Antibody edits against flagellar FliJ

The target is the flagellar FliJ protein from Streptococcus.

Target sequence: MIDQEIWKKRRQLEELEEDYYRSRKKIENEKEECDYRLNDLHRMLEGKHTVASHMLSQIEGDTSMLHYRLNQLATDFSQQMDLAYRKRLDQLETEEIKAKQKYSREYRELDEELTRILAKQRHIQDKRE

Starting antibody Fv, with heavy (HC) and light (LC) chains each numbered sequentially: VH: QVQLQQSDAELVKPGASVKISCKASGYTSTGLRSHWAKQKPEQGLEWIGYINLRKGTTKYNEKFKGKATLTADKSSSTAYMQLNSLTSEDSAVYFCKRAGSTHWGQGTTLTVSS VL: DIQMTQSPASLSVSVGETVTITCRASENIYKFLAWYQQKQGKSPQLLVYAASKLVDGVPSRFSGSGSGTQYSLKINSLQSEDFGSYYCQHYSGSPFTFGGGTRLEIK

Backbone model:
Amino acid sequence: MIDQEIWKKRRQLEELEEDYYRSRKKIENEKEECDYRLNDLHRMLEGKHTVASHMLSQIEGDTSMLHYRLNQLATDFSQQMDLAYRKRLDQLETEEIKAKQKYSREYRELDEELTRILAKQRHIQDKRE
Amino acid sequence: QVQLQQSDAELVKPGASVKISCKASGYTSTGLRSHWAKQKPEQGLEWIGYINLRKGTTKYNEKFKGKATLTADKSSSTAYMQLNSLTSEDSAVYFCKRAGSTHWGQGTTLTVSS
Amino acid sequence: DIQMTQSPASLSVSVGETVTITCRASENIYKFLAWYQQKQGKSPQLLVYAASKLVDGVPSRFSGSGSGTQYSLKINSLQSEDFGSYYCQHYSGSPFTFGGGTRLEIK
């Protein structure tokens, strides 16, 4: 029945829109989670660096080399965390682009098919008159 | 130790535009997204949008499309928000932050008065 | 848009009391929720993300909980420095809306 075909296509469009909405939300959520985690890791690193620096200042003698090495380690960790973050964020942005492209293509295909079915329905109605 | 320094308070007339800056110092973590929020006195916070400083990509709250334009200067680690066609409803404190950060900017007070 | 209904709007309490602030989302936000503290004349500060993950350096008397549409921030044994305003914000799809806020005042 042509009415069943119309109903099926409209449902497929609705499901496609819902799937795309959920995919977008998931990607946005993962980006925000990534940002929160990076900032929490930086806070943790700063806290550990502060504690370690304070402990070094309590040691007798010249600790300048130990302070230098501590600062170097903290900088290296910070740079590695930032790099991992950028890589993950780039991956998520690529996923987002791909999801939008897939949605746009599939929506167009379904909408064109629905348009053809509706034209067929109108033609049938015109013959009855 | 990220410090976010926003530009100074602004007093402007209706219909004008302003550009608020938000500069990071202490470390210049690239790739962090810069978010913007609006807070009116004795009222809640509204999310305006974000910009990825490295890529220049943006996301806006639909309510602020046409009102706000987010840009960035990657080399100076500075994000900008331009507000257009100002009315008294735009009078607020505007905050910037890095996404997920406890380190927000100090806020920029905008007063739109005739 | 997902609406966040935060309660109470204000609360007058004494030091040492236990406080619970709630946020209800208009739809499932899958624990993508943050809590902020804002002291008078200052910027907001992040306390909790992912509904229950306490940010490093935040006192352990703060805790977040919840799932689905119902979320809470609990402050055990309130201290004088805890007075101010509290906001929830979801990050389950843009726009990332805030709750209306809770002003926590000294009784």
């Amino acid at each position: 029945m042509i009415d069943q075909e119309i109903w099926k296509k409209r449902r497929q469009l609705e499901e496609l829109e819902e799937d795309y909405y959920r995919s977008r939300k998931k990607i946005e959520n993962e980006k925000e989670e990534c940002d929160y985690r990076l900032n929490d890791l930086h806070r943790m690193l700063e806290g550990k660096h502060t504690v370690a620096s304070h402990m070094l200042s309590q040691i007798e003698g010249d600790t300048s080399m130990l302070h230098y090495r501590l600062n170097q380690l903290a900088t290296d960790f910070s740079q590695q965390m930032d790099l991992a973050y950028r890589k993950r964020l780039d991956q998520l942005e690529t996923e987002e682009i791909k999801a939008k492209q897939k949605y746009s293509r599939e929506y167009r295909e379904l909408d064109e098919e629905l348009t053809r079915i509706l034209a067929k329905q109108r033609h049938i109605q015109d013959k009855r008159e | 130790q990220v410090q976010l320094q926003q530009s100074d308070a602004e007093l402007v007339k209706p219909g004008a535009s302003v550009k608020i800056s938000c500069k990071a110092s202490g470390y210049t973590s690239t790739g962090l997204r810069s978010h913007w929020a609006k807070q009116k006195p004795e009222q809640g916070l509204e999310w305006i949008g974000y910009i990825n400083l490295r890529k220049g990509t943006t996301k806006y709250n639909e309510k602020f499309k046409g009102k706000a334009t987010l840009t960035a200067d990657k080399s100076s680690s500075t994000a900008y928000m331009q507000l257009n066609s100002l009315t008294s409803e735009d009078s607020a404190v505007y905050f910037c932050k890095r996404a997920g950060s406890t380190h927000w900017g100090q806020g920029t007070t905008l007063t739109v008065s005739s | 848009d997902i609406q966040m209904t935060q309660s109470p709007a204000s609360l007058s309490v004494s030091v040492g009391e236990t406080v619970t602030i709630t946020c209800r989302a208009s739809e499932n936000i899958y624990k993508f929720l943050a809590w902020y503290q804002q002291k008078q004349g200052k910027s907001p500060q992040l306390l909790v993300y992912a509904a229950s993950k306490l940010v490093d350096g935040v006192p352990s008397r703060f805790s977040g909980s919840g799932s689905g549409t119902q979320y809470s921030l609990k402050i055990n044994s309130l201290q004088s420095e805890d007075f101010g305003s509290y906001y929830c914000q979801h990050y389950s799809g843009s726009p990332f809306t805030f709750g209306g806020g809770t002003r926590l005042e000294i009784k």

All structures and binding effects here are computed predictions, not measurements.

1. Changing HC arginine 33 to glutamate, in CDR-H1, is expected to reduce affinity sharply. The arginine forms salt bridges with target Glu32 and Asp35 and rests against Lys31 and Leu89, whereas the variant has no reliable pose. Reversing the charge probably turns attraction to those two acids into repulsion.

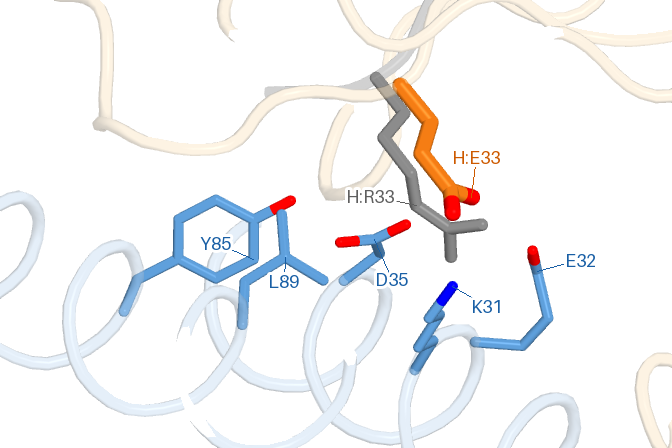
HC arginine 33 to glutamate near target Lys31, Glu32 and Asp35, with the old side chain gray, the new one orange and target residues blue. These views use one predicted model apiece and draw its polar contacts as dashes; the text goes by what most predictions agree on, which may be fewer bonds.

2. This round changes HC tyrosine 27 to phenylalanine, glycine 31 to tyrosine and lysine 59 to arginine, and expected affinity holds steady. HC Phe27 adds target Leu38 and Asp82 to its His42 contact, and HC Tyr31 lies against target Tyr85, Arg86 and Leu89. However, HC position 59 loses its salt bridge to target Glu28, so gains and losses may cancel.

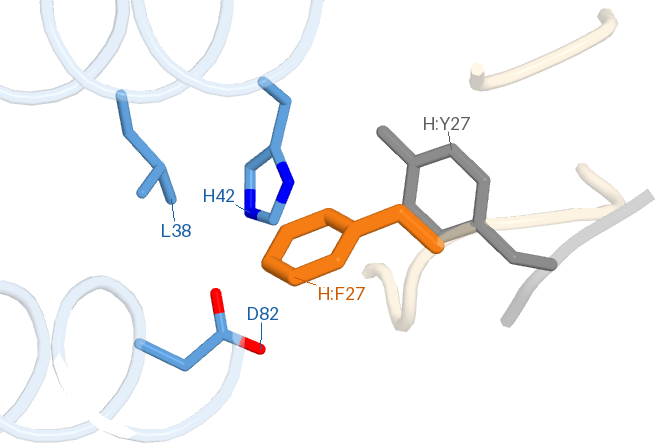
HC tyrosine 27 to phenylalanine, with target Leu38, His42 and Asp82.

3. Together, HC glycine 31 to phenylalanine, HC tyrosine 50 to phenylalanine and LC tyrosine 49 to aspartate are expected to reduce affinity greatly. No dependable pose emerges. Both HC positions originally just graze the target, but LC Tyr49, a framework residue, covers target Tyr36, Arg37 and Asp40 and hydrogen-bonds to the last. Putting an acid beside Asp40 is a plausible cause, though not isolated.

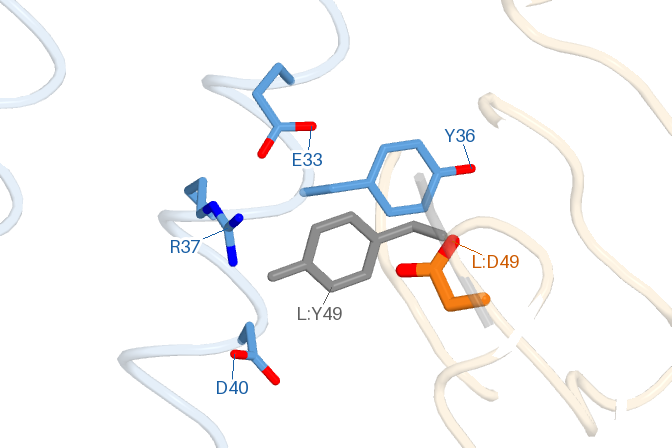
LC tyrosine 49 to aspartate, with target Tyr36, Arg37 and Asp40.

4. With HC threonine 30 to asparagine, affinity is expected to stay about the same. Both small polar side chains only brush target Arg86, which suggests little is at stake in this CDR-H1 exchange.

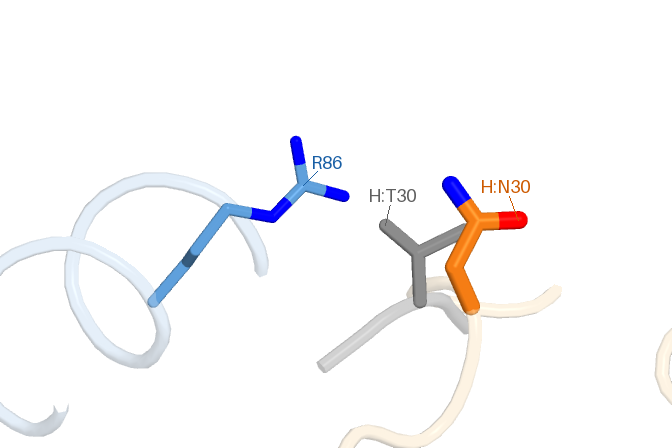
HC threonine 30 to asparagine, with target Arg86.

5. Pairing HC glycine 31 to leucine with HC threonine 57 to lysine is expected to reduce affinity. The glycine skims target Tyr85 and Leu89, the threonine skims Glu93, and the variant's pose is uncertain. These contacts do not explain the loss, and round 2 accommodated a bulky residue at HC 31.

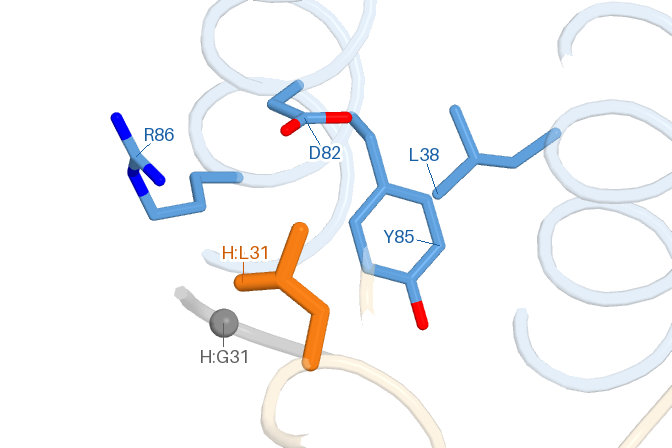
HC glycine 31 to leucine, with target Leu38, Asp82, Tyr85 and Arg86.

6. On its own, HC tyrosine 50 to phenylalanine leaves expected affinity essentially unchanged. This CDR-H2 residue goes from marginal contact with target Lys31 and Glu32 to no consistent contact. Its hydroxyl seems dispensable here, pointing to the other edits, or the combination, in round 3.

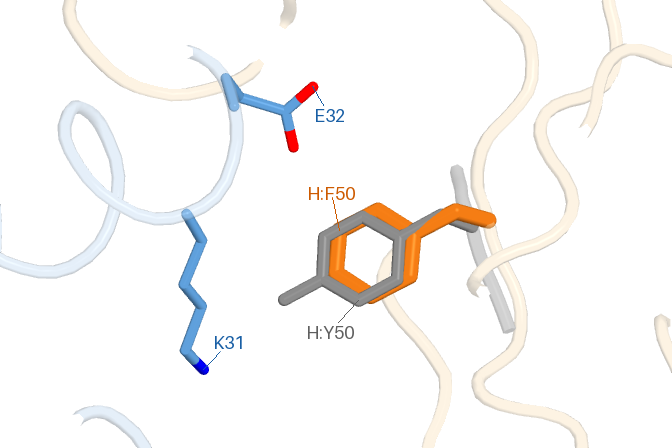
HC tyrosine 50 to phenylalanine, with target Lys31 and Glu32.

7. HC serine 101 to proline, in CDR-H3, is expected to enhance affinity. The serine scarcely reaches target Asn39, while the proline sits against His42. Nearby, HC Ala99 gains target Leu38 and HC His103 gains target Tyr36 and Asn39, although a few contacts elsewhere disappear. Proline restricts the backbone and may hold the loop in a shape that fits the helix. This variant becomes the working design.

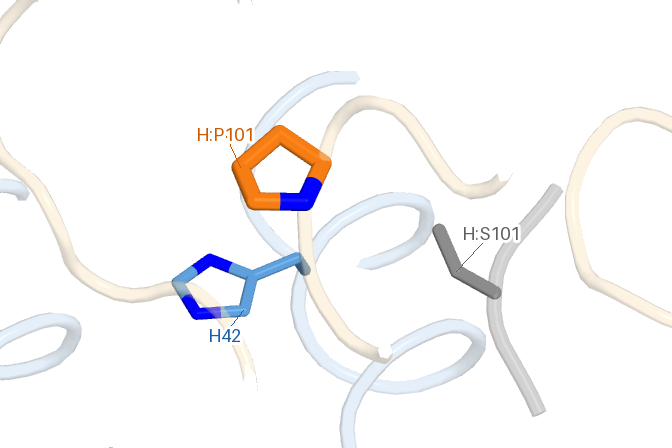
HC serine 101 to proline, with target His42.

8. Little change in affinity is expected from LC valine 55 to leucine, in CDR-L2. Either residue leans on target Asp40 and Arg43, so the extra carbon apparently adds nothing useful. The working design keeps valine.

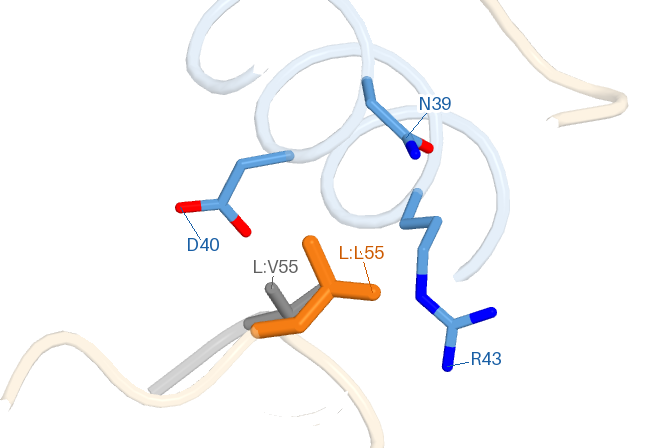
LC valine 55 to leucine, with target Asn39, Asp40 and Arg43.

9. Combining HC glycine 100 to isoleucine, LC phenylalanine 32 to aspartate and LC glycine 93 to alanine is expected to reduce affinity severely. In the working design, the backbones of HC Gly100 and LC Gly93 hydrogen-bond to target Asn39 and Asn29 respectively, and LC Phe32 lies against Asn29. The variant cannot be placed reliably. Disturbed contacts around Asn29 may contribute, but the three effects cannot be separated.

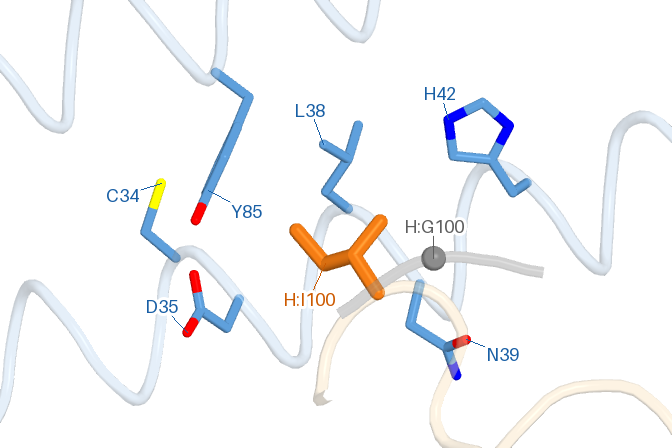
HC glycine 100 to isoleucine, with target Leu38, Asn39 and His42.

10. Next come HC serine 29 to alanine, HC threonine 30 to isoleucine and LC leucine 54 to methionine, which are expected to reduce affinity. HC 29 loses its faint contact with target Asp82, and HC 30 trades a backbone hydrogen bond to Arg86 for packing against Asp82. LC 54 stays peripheral. A hydrophobic group may suit that acidic neighbor poorly, though no edit is tested alone.

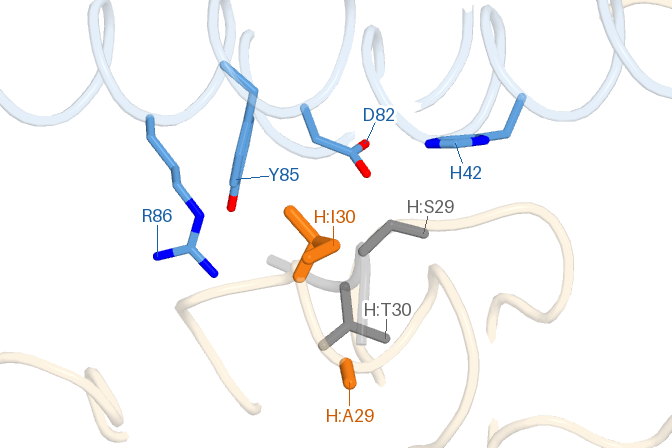
HC threonine 30 to isoleucine and serine 29 to alanine, with target Asp82, Tyr85 and Arg86.

11. For HC leucine 32 to phenylalanine with HC alanine 99 to phenylalanine, the expectation is a steep reduction in affinity. The leucine fits against target Tyr85, Arg86 and Leu89, and the alanine against Asp35 and Leu38. No credible pose remains, perhaps because one or both rings overfill these spaces.

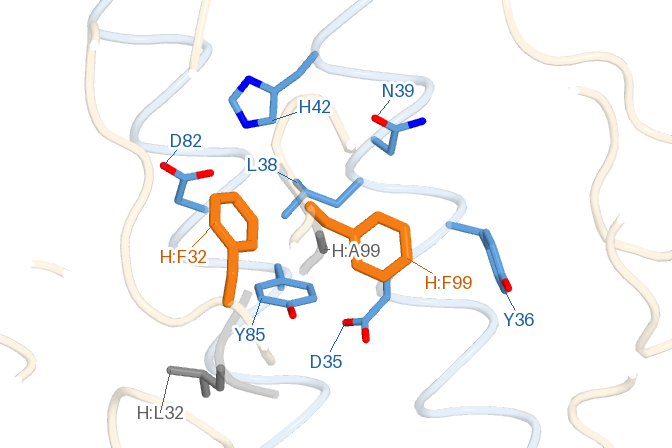
HC leucine 32 and alanine 99, each to phenylalanine, with target Asp35, Leu38 and Tyr85.

12. Changing HC arginine 33 to lysine and LC tyrosine 91 to glutamine is expected to reduce affinity greatly. The arginine bridges target Glu32 and Asp35, and the tyrosine spans Glu32, Glu33 and Tyr36; the variant has no trustworthy pose. Lysine keeps the charge but lacks arginine's broad hydrogen-bonding group, while glutamine lacks the ring. Either loss could matter.

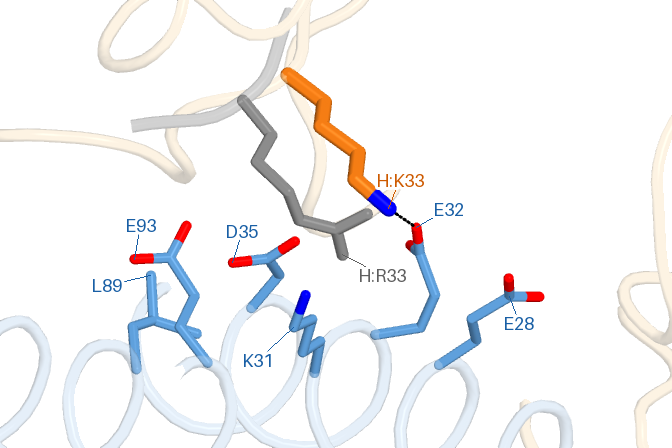
HC arginine 33 to lysine, with target Lys31, Glu32 and Asp35.

13. LC tyrosine 91 to aspartate, alone in CDR-L3, is expected to reduce affinity drastically. Packing against target Glu32, Glu33 and Tyr36 gives way to an unreliable pose. The edit adds negative charge beside two glutamates and removes a ring, a loss that may also have mattered in round 12.

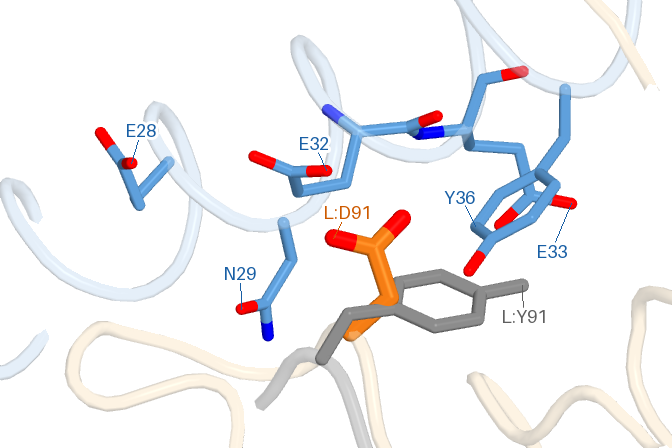
LC tyrosine 91 to aspartate, with target Glu32, Glu33 and Tyr36.

14. HC leucine 32 to isoleucine and HC glycine 100 to tryptophan are together expected to enhance affinity. Isoleucine retains target Tyr85, Arg86 and Leu89. Tryptophan spreads over target His42, Arg43 and Glu46, while HC Ala99 takes over the backbone hydrogen bond to Asn39 and HC Pro101 leaves His42. The broad ring is the likelier contributor, though not isolated. Both edits join the working design.

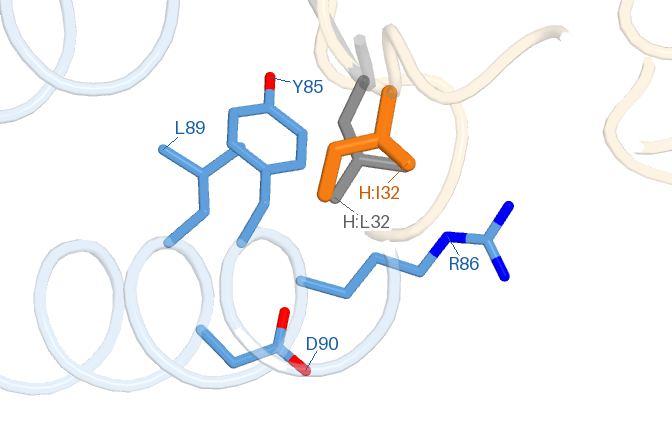
HC leucine 32 to isoleucine, with target Tyr85, Arg86 and Leu89.

15. A large reduction in affinity is expected from HC tryptophan 100 to lysine, LC tyrosine 49 to aspartate and LC serine 94 to asparagine. The pose becomes uncertain. The edits remove rings from the target's His42 and Tyr36 patches and alter a residue whose backbone bonds to Glu28. LC Asp49 also appeared in round 3, making it a suspect without proving it responsible.

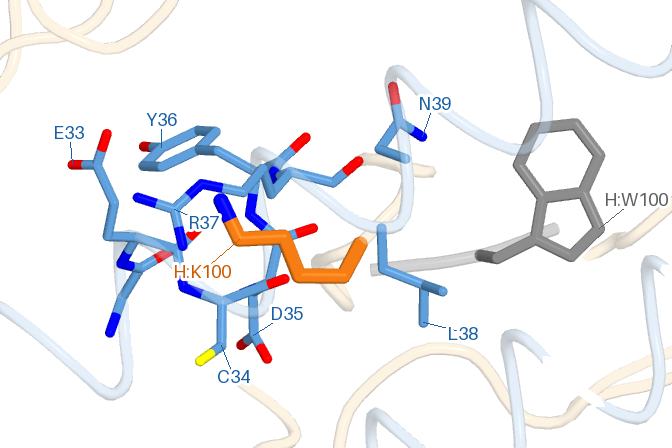
HC tryptophan 100 to lysine, with target Asp35, Tyr36, Leu38 and Asn39.

16. HC threonine 30 to serine, LC aspartate 56 to tyrosine and LC serine 92 to aspartate are jointly expected to enhance affinity. HC Ser30 settles against target Asp82. LC Tyr56 keeps the packing on target Arg43 and Met44 and one of two backbone hydrogen bonds, that to Asp40. LC Asp92 replaces a backbone bond to target Lys25 with a salt bridge and hydrogen-bonds to Asn29. Better charge matching may help, but credit is shared, and all three edits are kept.

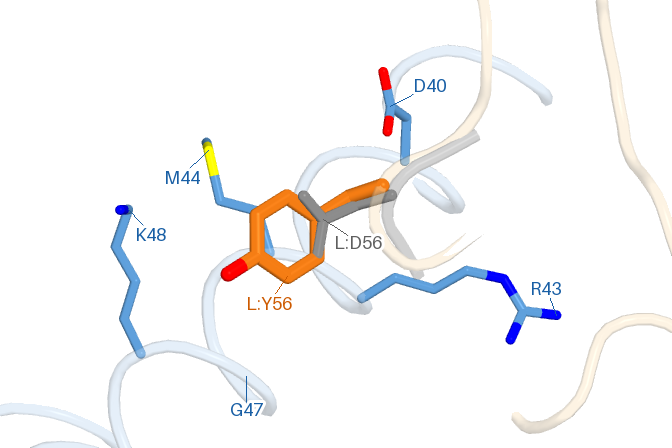
LC aspartate 56 to tyrosine, with target Asp40, Arg43 and Met44.

The best design overall carries HC Ser30, Ile32, Trp100 and Pro101 with LC Tyr56 and Asp92. Its interface is confidently modelled, and its predicted affinity is far above that of the starting antibody.

Final sequence: VH: QVQLQQSDAELVKPGASVKISCKASGYTSSGIRSHWAKQKPEQGLEWIGYINLRKGTTKYNEKFKGKATLTADKSSSTAYMQLNSLTSEDSAVYFCKRAWPTHWGQGTTLTVSS VL: DIQMTQSPASLSVSVGETVTITCRASENIYKFLAWYQQKQGKSPQLLVYAASKLVYGVPSRFSGSGSGTQYSLKINSLQSEDFGSYYCQHYDGSPFTFGGGTRLEIK

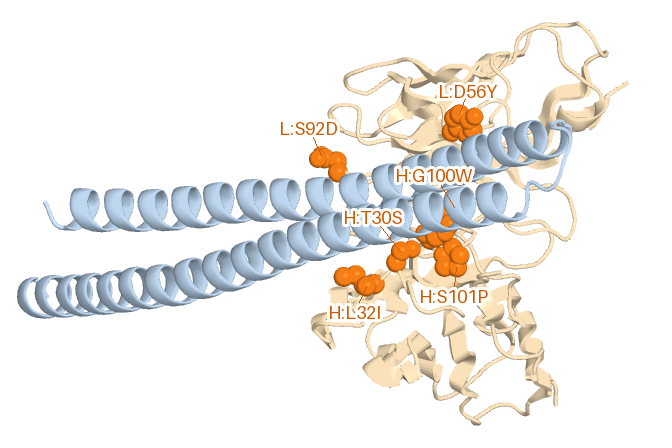
The final complex, with the target pale blue, the binder pale orange and side chains that differ from the start as orange spheres.

Against this helical target, the predictions favor arginine at HC 33, facing target Glu32 and Asp35, and tyrosine at LC 91, across Glu32, Glu33 and Tyr36. These have the clearest support, since an acid at either position alone is expected to reduce affinity sharply. Proline at HC 101 is the only individually demonstrated gain in predicted affinity, possibly through loop shape.

With less certainty, the predictions favor tryptophan at HC 100 over target His42, Arg43 and Glu46, and tyrosines at LC 49 and 56 along the stretch from target Tyr36 to Met44. They also favor aspartate at LC 92 beside target Lys25, a branched aliphatic residue at HC 32 against target Tyr85 and Leu89, and small side chains at HC 30 and 99. They argue against placing acids near the target's acidic center, stripping away contacting rings, or enlarging HC 32 and 99 together.